Reading a nanobody interface, one round at a time

The target is a metal-dependent transcriptional regulator from the Natrialbaceae, a family of salt-loving archaea; the sequence may be just one domain. The site is a largely helical surface that mixes hydrophobic side chains with many acidic ones.

Target sequence: MTDASQYLLVCYLAAEDGAESVSPGYVADELDRSPAVATETLQRLAEEGYLTYEPYDGATLTASGRETAAELYESYAVLATFFRDILELEDPEREAMALAGSVSTLVTERVADTLLETEDADSVDVPARQSTTENR

Starting nanobody: QVQLQESGGGLVQPGGSLRLSCAASGSDWLALGTGWYRQDPGKGRELVALIRLSGRLKYAGSVKGRFTISRDNAKNTVYLEMSSLKPEDTAVYYCNALRVDKDLNLASFWGQGTQVTVSS

A model of the two together, with the target as the first chain:
Amino acid sequence: MTDASQYLLVCYLAAEDGAESVSPGYVADELDRSPAVATETLQRLAEEGYLTYEPYDGATLTASGRETAAELYESYAVLATFFRDILELEDPEREAMALAGSVSTLVTERVADTLLETEDADSVDVPARQSTTENR
Amino acid sequence: QVQLQESGGGLVQPGGSLRLSCAASGSDWLALGTGWYRQDPGKGRELVALIRLSGRLKYAGSVKGRFTISRDNAKNTVYLEMSSLKPEDTAVYYCNALRVDKDLNLASFWGQGTQVTVSS
């Protein structure tokens, strides 16, 4: 579910920045949700085993939750980079977060290929025959 | 900062085999692609093999069927298994990786190169 994916990503990104846990208020602010909705969603994700949730300690990803969030992060990072560097969007991270859990592996891979083609690896592109004719 | 170290080069007879390694050290974020390139003196670098984030592979036509690229994510290492080596494969082999760091910056990194010489 896309909404659940956004919560897991917020927890993951905070942990990568050194946070030991995240509060419902922090998540609500990051995702533009009410604190009540954020608390309810964190509790549900805890019941499902993706995180632990304590009222004063906040939410912390479990091993299972971290594994899922890491997979979501892969797509998020590719998309955010594409939105920033190729599409030059004003808020590329917000756009990538909005798509969390909704983008297939194939789409992520093709976006990553596009990034490869625009960097130094692009200078080694081998499909030059496509640029000459369609009749090969 | 990410550092790439190639190893495994050397002198081998025609028909022989070598395994090149490209070990990444430092903070590993997200590698969009890691590849092997080779260069003759006075010429530009040419792609030999590429492994993408997806695991999809690309090979230069001249090495297809003889070279195999693979990745060990646990060791942050990319390998090039070279077999049926020919004198034409003699070159300095370089590892290159395109990475996305935690600030979402794209950065391309090159190793220092490893010499492969195929001669009798």
């Amino acid at each position: 579910m896309t909404d659940a994916s956004q919560y897991l990503l917020v927890c993951y990104l905070a942990a990568e920045d050194g946070a030991e846990s995240v509060s419902p208020g922090y998540v609500a602010d990051e995702l533009d949700r009410s604190p009540a909705v954020a608390t309810e969603t964190l509790q549900r994700l805890a019941e499902e085993g993706y995180l632990t949730y304590e009222p004063y300690d906040g939410a912390t990803l479990t091993a299972s939750g971290r594994e899922t969030a890491a997979e979501l992060y892969e797509s998020y990072a590719v998309l955010a980079t594409f939105f920033r560097d190729i599409l030059e969007l004003e808020d590329p991270e917000r756009e990538a977060m909005a798509l969390a859990g909704s983008v297939s592996t194939l789409v992520t891979e093709r976006v990553a290929d596009t990034l490869l083609e625009t960097e130094d690896a692009d200078s080694v592109d081998v499909p030059a025959r496509q640029s000459t004719t369609e009749n090969r | 900062q990410v550092q790439l170290q190639e190893s495994g080069g050397g002198l081998v007879q025609p028909g022989g085999s070598l395994r090149l390694s490209c070990a990444a050290s430092g903070s590993d974020w997200l590698a969009l692609g890691t590849g092997w390139y080779r260069q003759d003196p006075g010429k530009g670098r040419e792609l030999v093999a590429l492994i993408r984030l997806s695991g999809r592979l690309k090979y230069a036509g001249s090495v297809k069927g003889r070279f195999t690229i693979s990745r060990d994510n646990a060791k942050n290492t990319v390998y090039l298994e070279m077999s049926s080596l020919k004198p034409e494969d003699t070159a300095v082999y370089y590892c290159n990786a395109l990475r996305v760091d935690k600030d979402l910056n794209l950065a391309s990194f090159w190793g220092q190169g490893t010499q492969v010489t195929v001669s009798s």

Numbering runs sequentially along each chain, not by an antibody scheme. Every structure and every change in binding here comes from computation, not measurement. Each round mutates the binder and is compared with the current lead, initially the starting nanobody.

Round 1. Is the effect of L32→F, L98→I, N105→D and S108→A on affinity positive, negative or null? Prediction: strongly negative. In the lead, CDR1's L32 rests on target L115 and L116, and CDR3's L98 on target L116 and E119. Binder N105 grazes target R84, and S108 has no steady partner. The variant finds no reliable pose. Reshaping two hydrophobic contacts may be responsible, but no mutation is isolated.

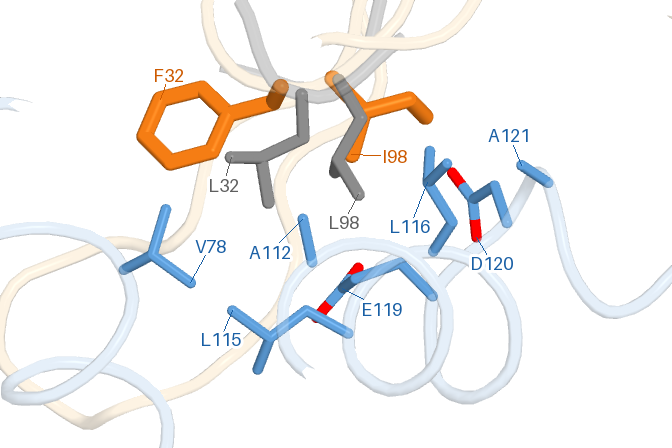
L32→F and L98→I overlaid on the earlier pose near target L115, L116 and E119, with old side chains gray, new ones orange and target residues blue. Only one of the repeated predictions is pictured each time, with dashes for its possible hydrogen bonds; the text follows the consensus of the predictions, so the two can differ.

Round 2. Plainly put, does L30→T help or harm binding? Prediction: neither, really. This CDR1 leucine lies against target E74; threonine only brushes target Y73, in a different pose. Leucine therefore seems dispensable here, but the lead stays.

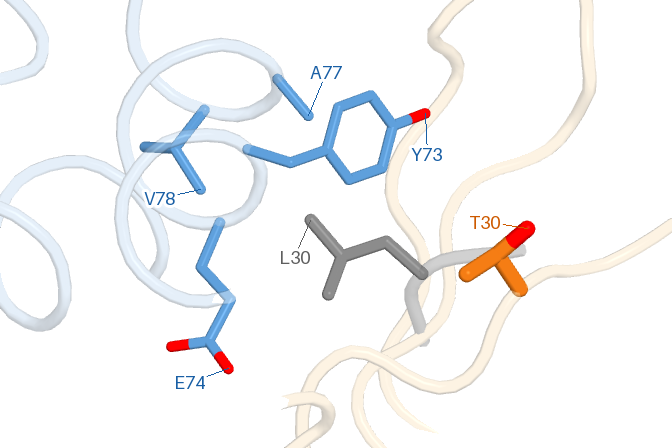
L30→T beside target Y73 and E74.

Round 3. Does R56→L impair binding? Prediction: yes, binding is impaired. In CDR2, R56 forms a salt bridge with target D113, although it also sits near the like-charged target R110. Leucine cannot pair with a carboxylate, and the pose becomes uncertain. The attraction probably outweighs the repulsion.

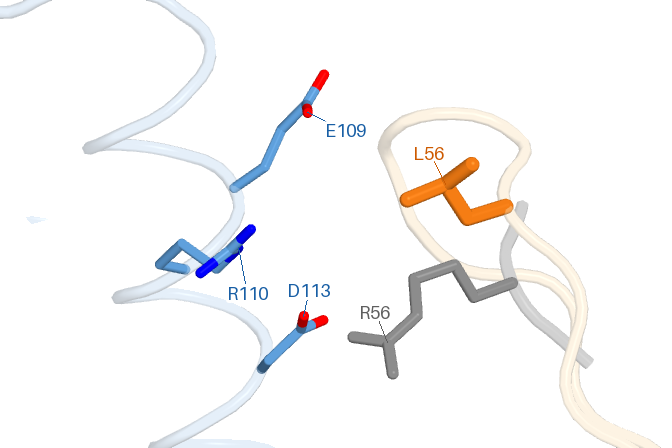
R56→L near target E109, R110 and D113.

Round 4. With L53→Y, D103→S, L104→F and N105→R, does the binder hold on as well as before? Prediction: yes, and even better. In CDR2, L53 merely packs against target E74, whereas tyrosine hydrogen-bonds to it and lies across target T108, E109 and A112. In CDR3, F104 keeps leucine's contacts with target A77 and E93 and adds Y73, Y76 and A80; its backbone hydrogen bond moves from target R84 to T81. Binder 103 and 105 previously just skim target R84. Now S103 makes a backbone hydrogen bond to it, while R105 brings a like charge close. As the pose shifts, binder L50 replaces L32 against target L116. The broader aromatic contacts plausibly drive the gain, though credit cannot be divided. All four mutations enter the lead.

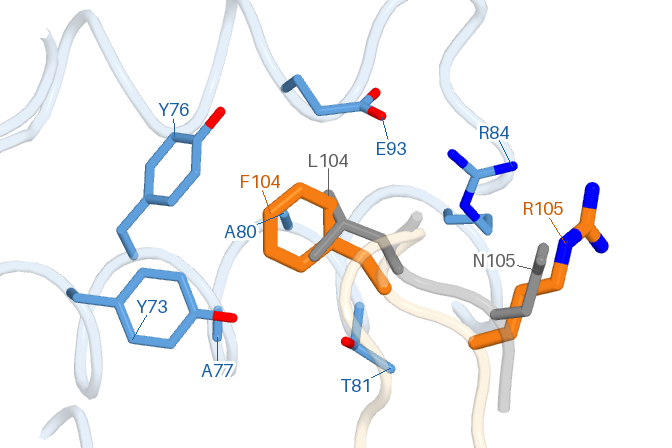
L104→F and N105→R among target Y73, Y76, A77, A80, R84 and E93.

Round 5. Is binding better after A107→V, or not? Prediction: not; it is far worse. This CDR3 alanine has no lasting target contact, yet valine leaves no dependable pose. The contacts do not explain it; perhaps the branched side chain disturbs the loop's shape.

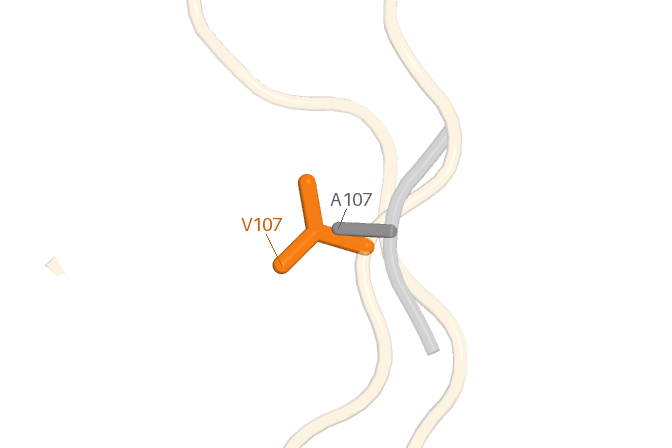
A107→V, with no target residue near enough to draw.

Round 6. True or false: L106→N strengthens binding? Prediction: false; binding gets much weaker. CDR3's L106 packs against target T81 and L115, and with asparagine no convincing pose emerges. A polar amide of similar size likely cannot replace that hydrophobic contact.

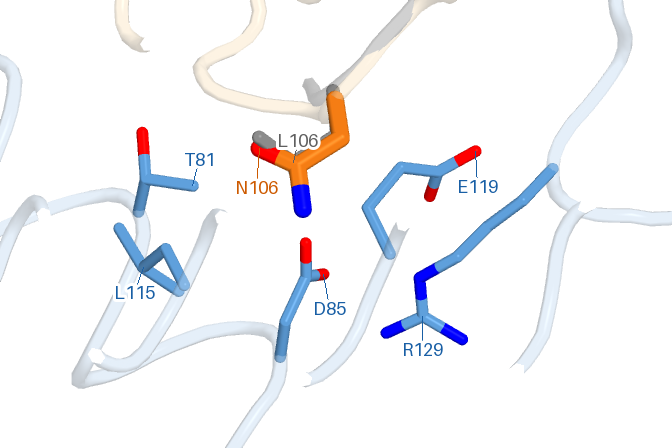
L106→N overlaid on the earlier pose near target T81, D85 and L115.

Round 7. Do S54→L, R56→Y, F104→V and F109→T have a positive, negative or null effect on affinity? Prediction: negative. In the lead, binder S54 touches target E109, R56 pairs with target D113, F104 covers the patch around target A77, and F109 has no steady partner. The variant cannot be placed with confidence. Losing the charge at 56 or the ring at 104 could each contribute.

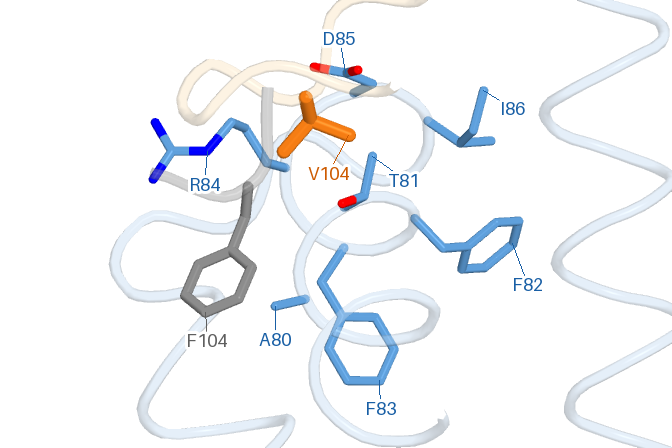
F104→V overlaid on the earlier pose near target A80, T81 and R84.

Round 8. Does F109→L help or harm binding? Prediction: it helps. Neither side chain at this CDR3 position steadily touches the target, and binder L50 even loses its contact with target L116. The contacts leave the gain unexplained; an indirect effect on the loop is possible. The lead takes L109.

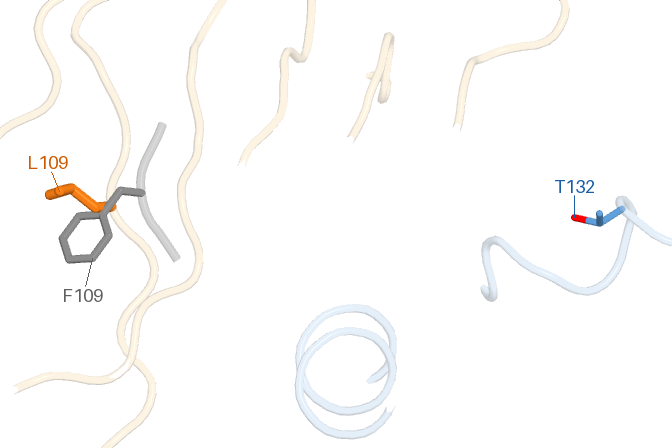
F109→L, with target T132 drawn.

Round 9. Do L30→I, Y53→T, V100→I and R105→N impair binding? Prediction: yes, severely. Binder L30 and Y53 both engage target E74, V100 packs on target T81, and R105 lightly touches target T81, R84 and D85. No trustworthy pose remains. Threonine probably lacks the reach for tyrosine's hydrogen bond and packing, but the other three mutations may share the blame.

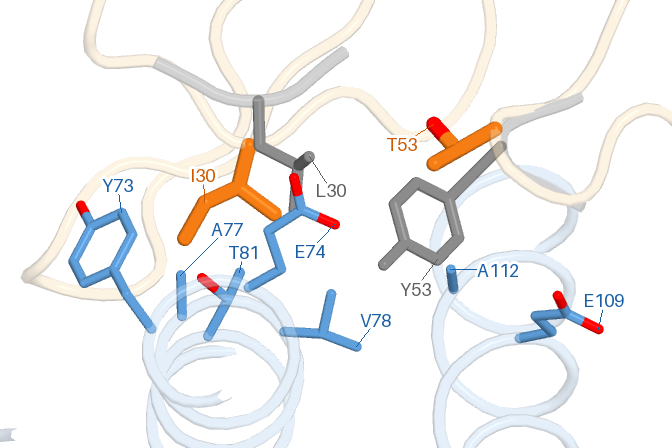
Y53→T and L30→I overlaid on the earlier pose near target E74, E109 and A112.

Round 10. Does the L98→I variant still hold the target as well? Prediction: yes, about as well. Isoleucine meets target L116 and E119 just as leucine does, suggesting either hydrophobic shape serves. The pose shifts, and binder S103 loses its backbone hydrogen bond to target R84. The lead keeps L98.

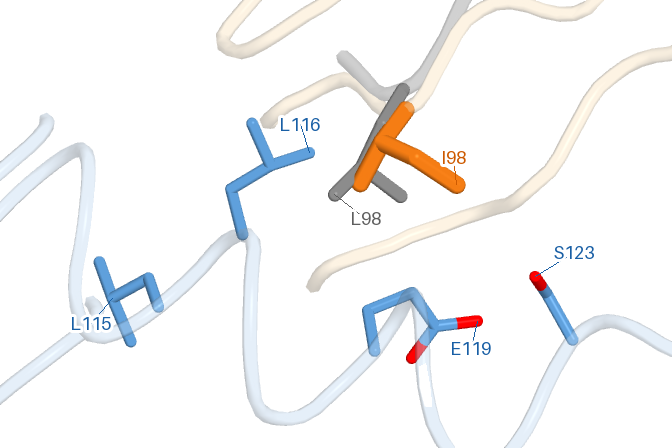
L98→I beside target L116 and E119.

Round 11. Is binding better after L32→F, R52→W, K102→H and F104→G? Prediction: no, it is far worse. In the lead, binder L32 contacts target L115, CDR2's R52 lies on target L116, and CDR3's K102 grazes target E16. Glycine at 104 removes the whole side chain covering the target's Y73–A80 patch. The model settles on no clear pose; that deletion is a likely cause, as is added bulk at 32 and 52.

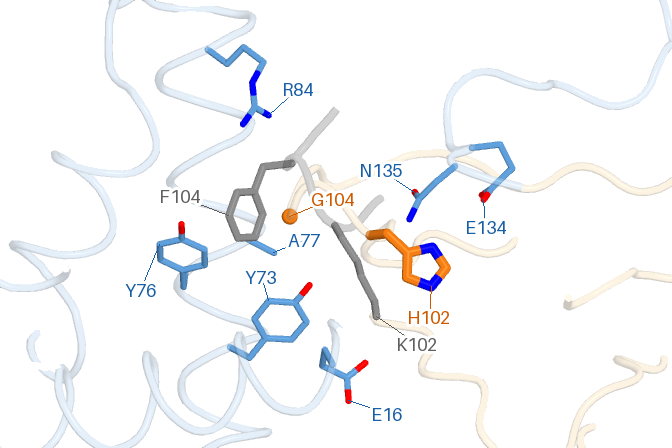
F104→G and K102→H near target E16, Y73, Y76 and A77.

Round 12. True or false: L30→H, G33→W and R52→Y strengthen binding? Prediction: false; it weakens greatly. Binder 30 leaves target E74 and barely reaches E16. CDR1's G33 only skims target L116, whereas tryptophan packs on target A112. Binder 52 trades target L116 for packing and a hydrogen bond with E109. In the shifted pose, binder L32 loses target L115, and Y53 abandons target E74 and E109 for Y12 and A70. The new rings seem to gain contacts by displacing better ones.

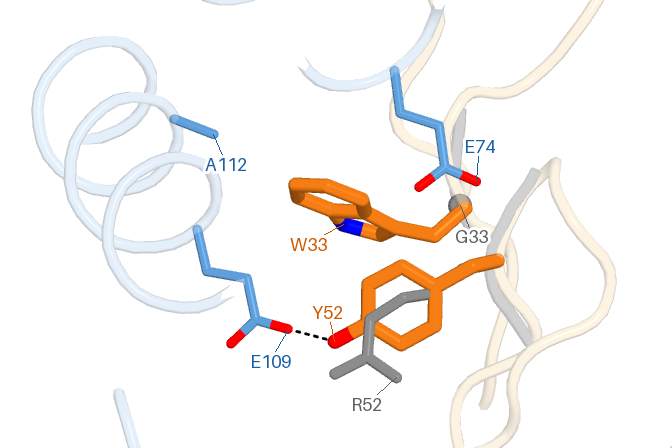
R52→Y and G33→W near target E74, E109 and A112, with the old binder overlaid on the new pose.

Round 13. Is the effect of D28→N, Y53→I and L109→F on affinity positive, negative or null? Prediction: negative. Asparagine in CDR1 removes a like-charge approach to target E16. Isoleucine, however, loses Y53's hydrogen bond to target E74 and hardly touches target E109 and A112. The pose moves, bringing binder R52 and S54 onto target D113. Binder 109 still has no steady partner, but phenylalanine reverses round 8, so tyrosine's loss may be only part of the cause.

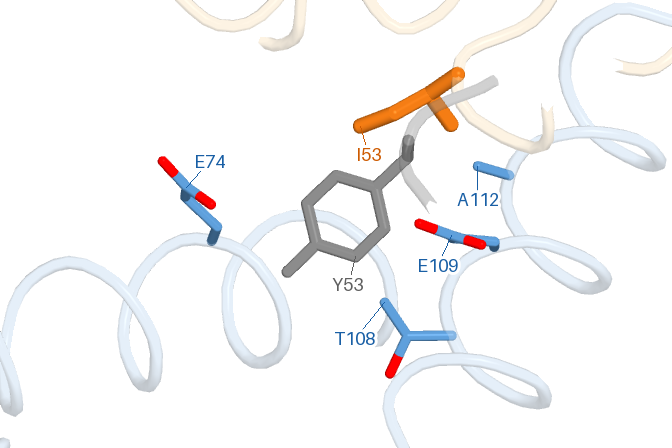
Y53→I near target E74, T108, E109 and A112.

Round 14. Do L32→W, G33→V, S54→A and L106→H help or harm binding? Prediction: they harm it badly. Binder L32 and L106 both pack against target L115, with L106 also touching target T81 and making a backbone hydrogen bond to D85. Binder G33 brushes target L116, and S54 meets target E109. The variant has no credible pose. A polar residue at 106 fits round 6, though crowding in CDR1 could also matter.

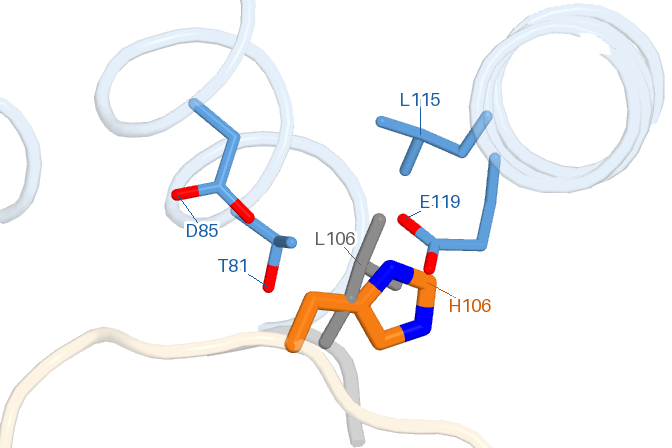
L106→H overlaid on the earlier pose near target T81, D85, L115 and E119.

Round 15. Do L32→V, G33→L and V100→F impair binding? Prediction: yes, drastically. These mutations shorten the binder's side chain against target L115 and enlarge those beside target L116 and T81. Again the pose is unresolved. The fit may be tight here, but which change disrupts it is unknown.

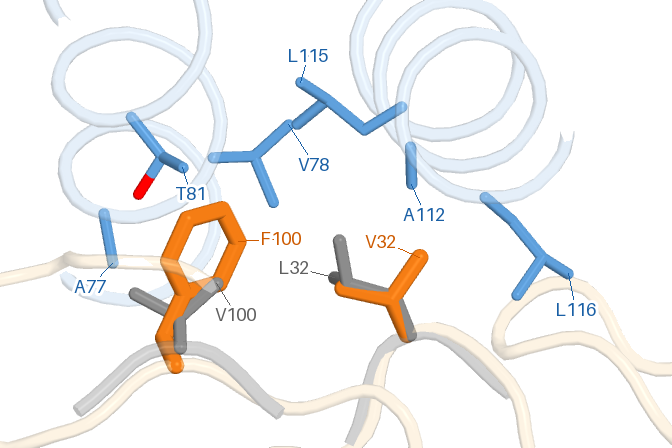
L32→V and V100→F overlaid on the earlier pose near target T81, L115 and L116.

Round 16. With K58→N, L98→I and R99→M, does the binder hold on as well as before? Prediction: yes, better still. Neither CDR2's position 58 nor CDR3's 99 steadily contacts the target before or after, and binder 98 stays on target L116 and E119. With a shift in pose, framework R45 reaches target V126 and binder R52 gains a salt bridge to target D113. Since L98→I alone changes little, the other two mutations may act indirectly. All three are kept.

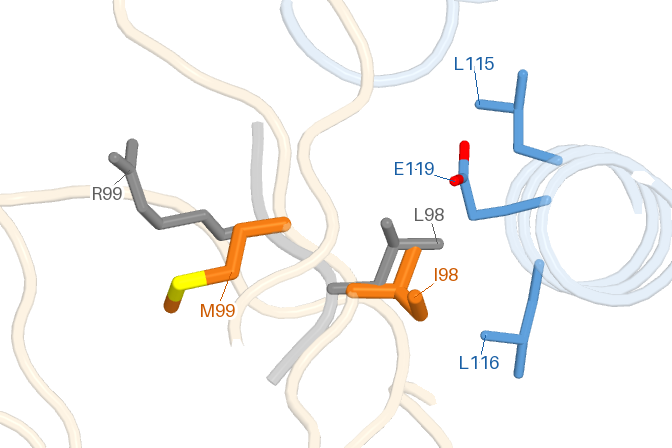
L98→I and R99→M near target L115, L116 and E119.

The best design overall combines rounds 4, 8 and 16. It is predicted to bind far better than the start, with moderate confidence in its modelled interface.

Final nanobody: QVQLQESGGGLVQPGGSLRLSCAASGSDWLALGTGWYRQDPGKGRELVALIRYSGRLNYAGSVKGRFTISRDNAKNTVYLEMSSLKPEDTAVYYCNAIMVDKSFRLASLWGQGTQVTVSS

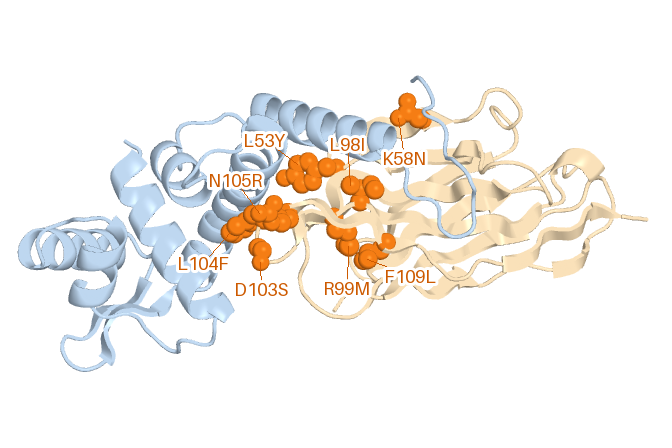
The final complex, with the target pale blue, the binder pale orange and side chains that differ from the start as orange spheres.

What, then, does this target want? The predictions favor phenylalanine at binder 104, covering target Y73, Y76, A77 and A80, and tyrosine at 53, hydrogen-bonding to target E74 while packing on E109 and A112. Neither is tested alone. They favor aliphatic side chains along target T81, L115 and L116: binder L32, V100, L106 and either leucine or isoleucine at 98. They also favor arginine facing target D113, supplied by binder R56 early and R52 in the final pose.

Away from the contacts, the predictions prefer leucine to phenylalanine at binder 109 and alanine to valine at 107. They argue against polar residues at 106 and leucine at 56. On the weaker evidence of combined mutations, they also discourage shrinking 53 or 104, replacing L32 and adding bulk at G33.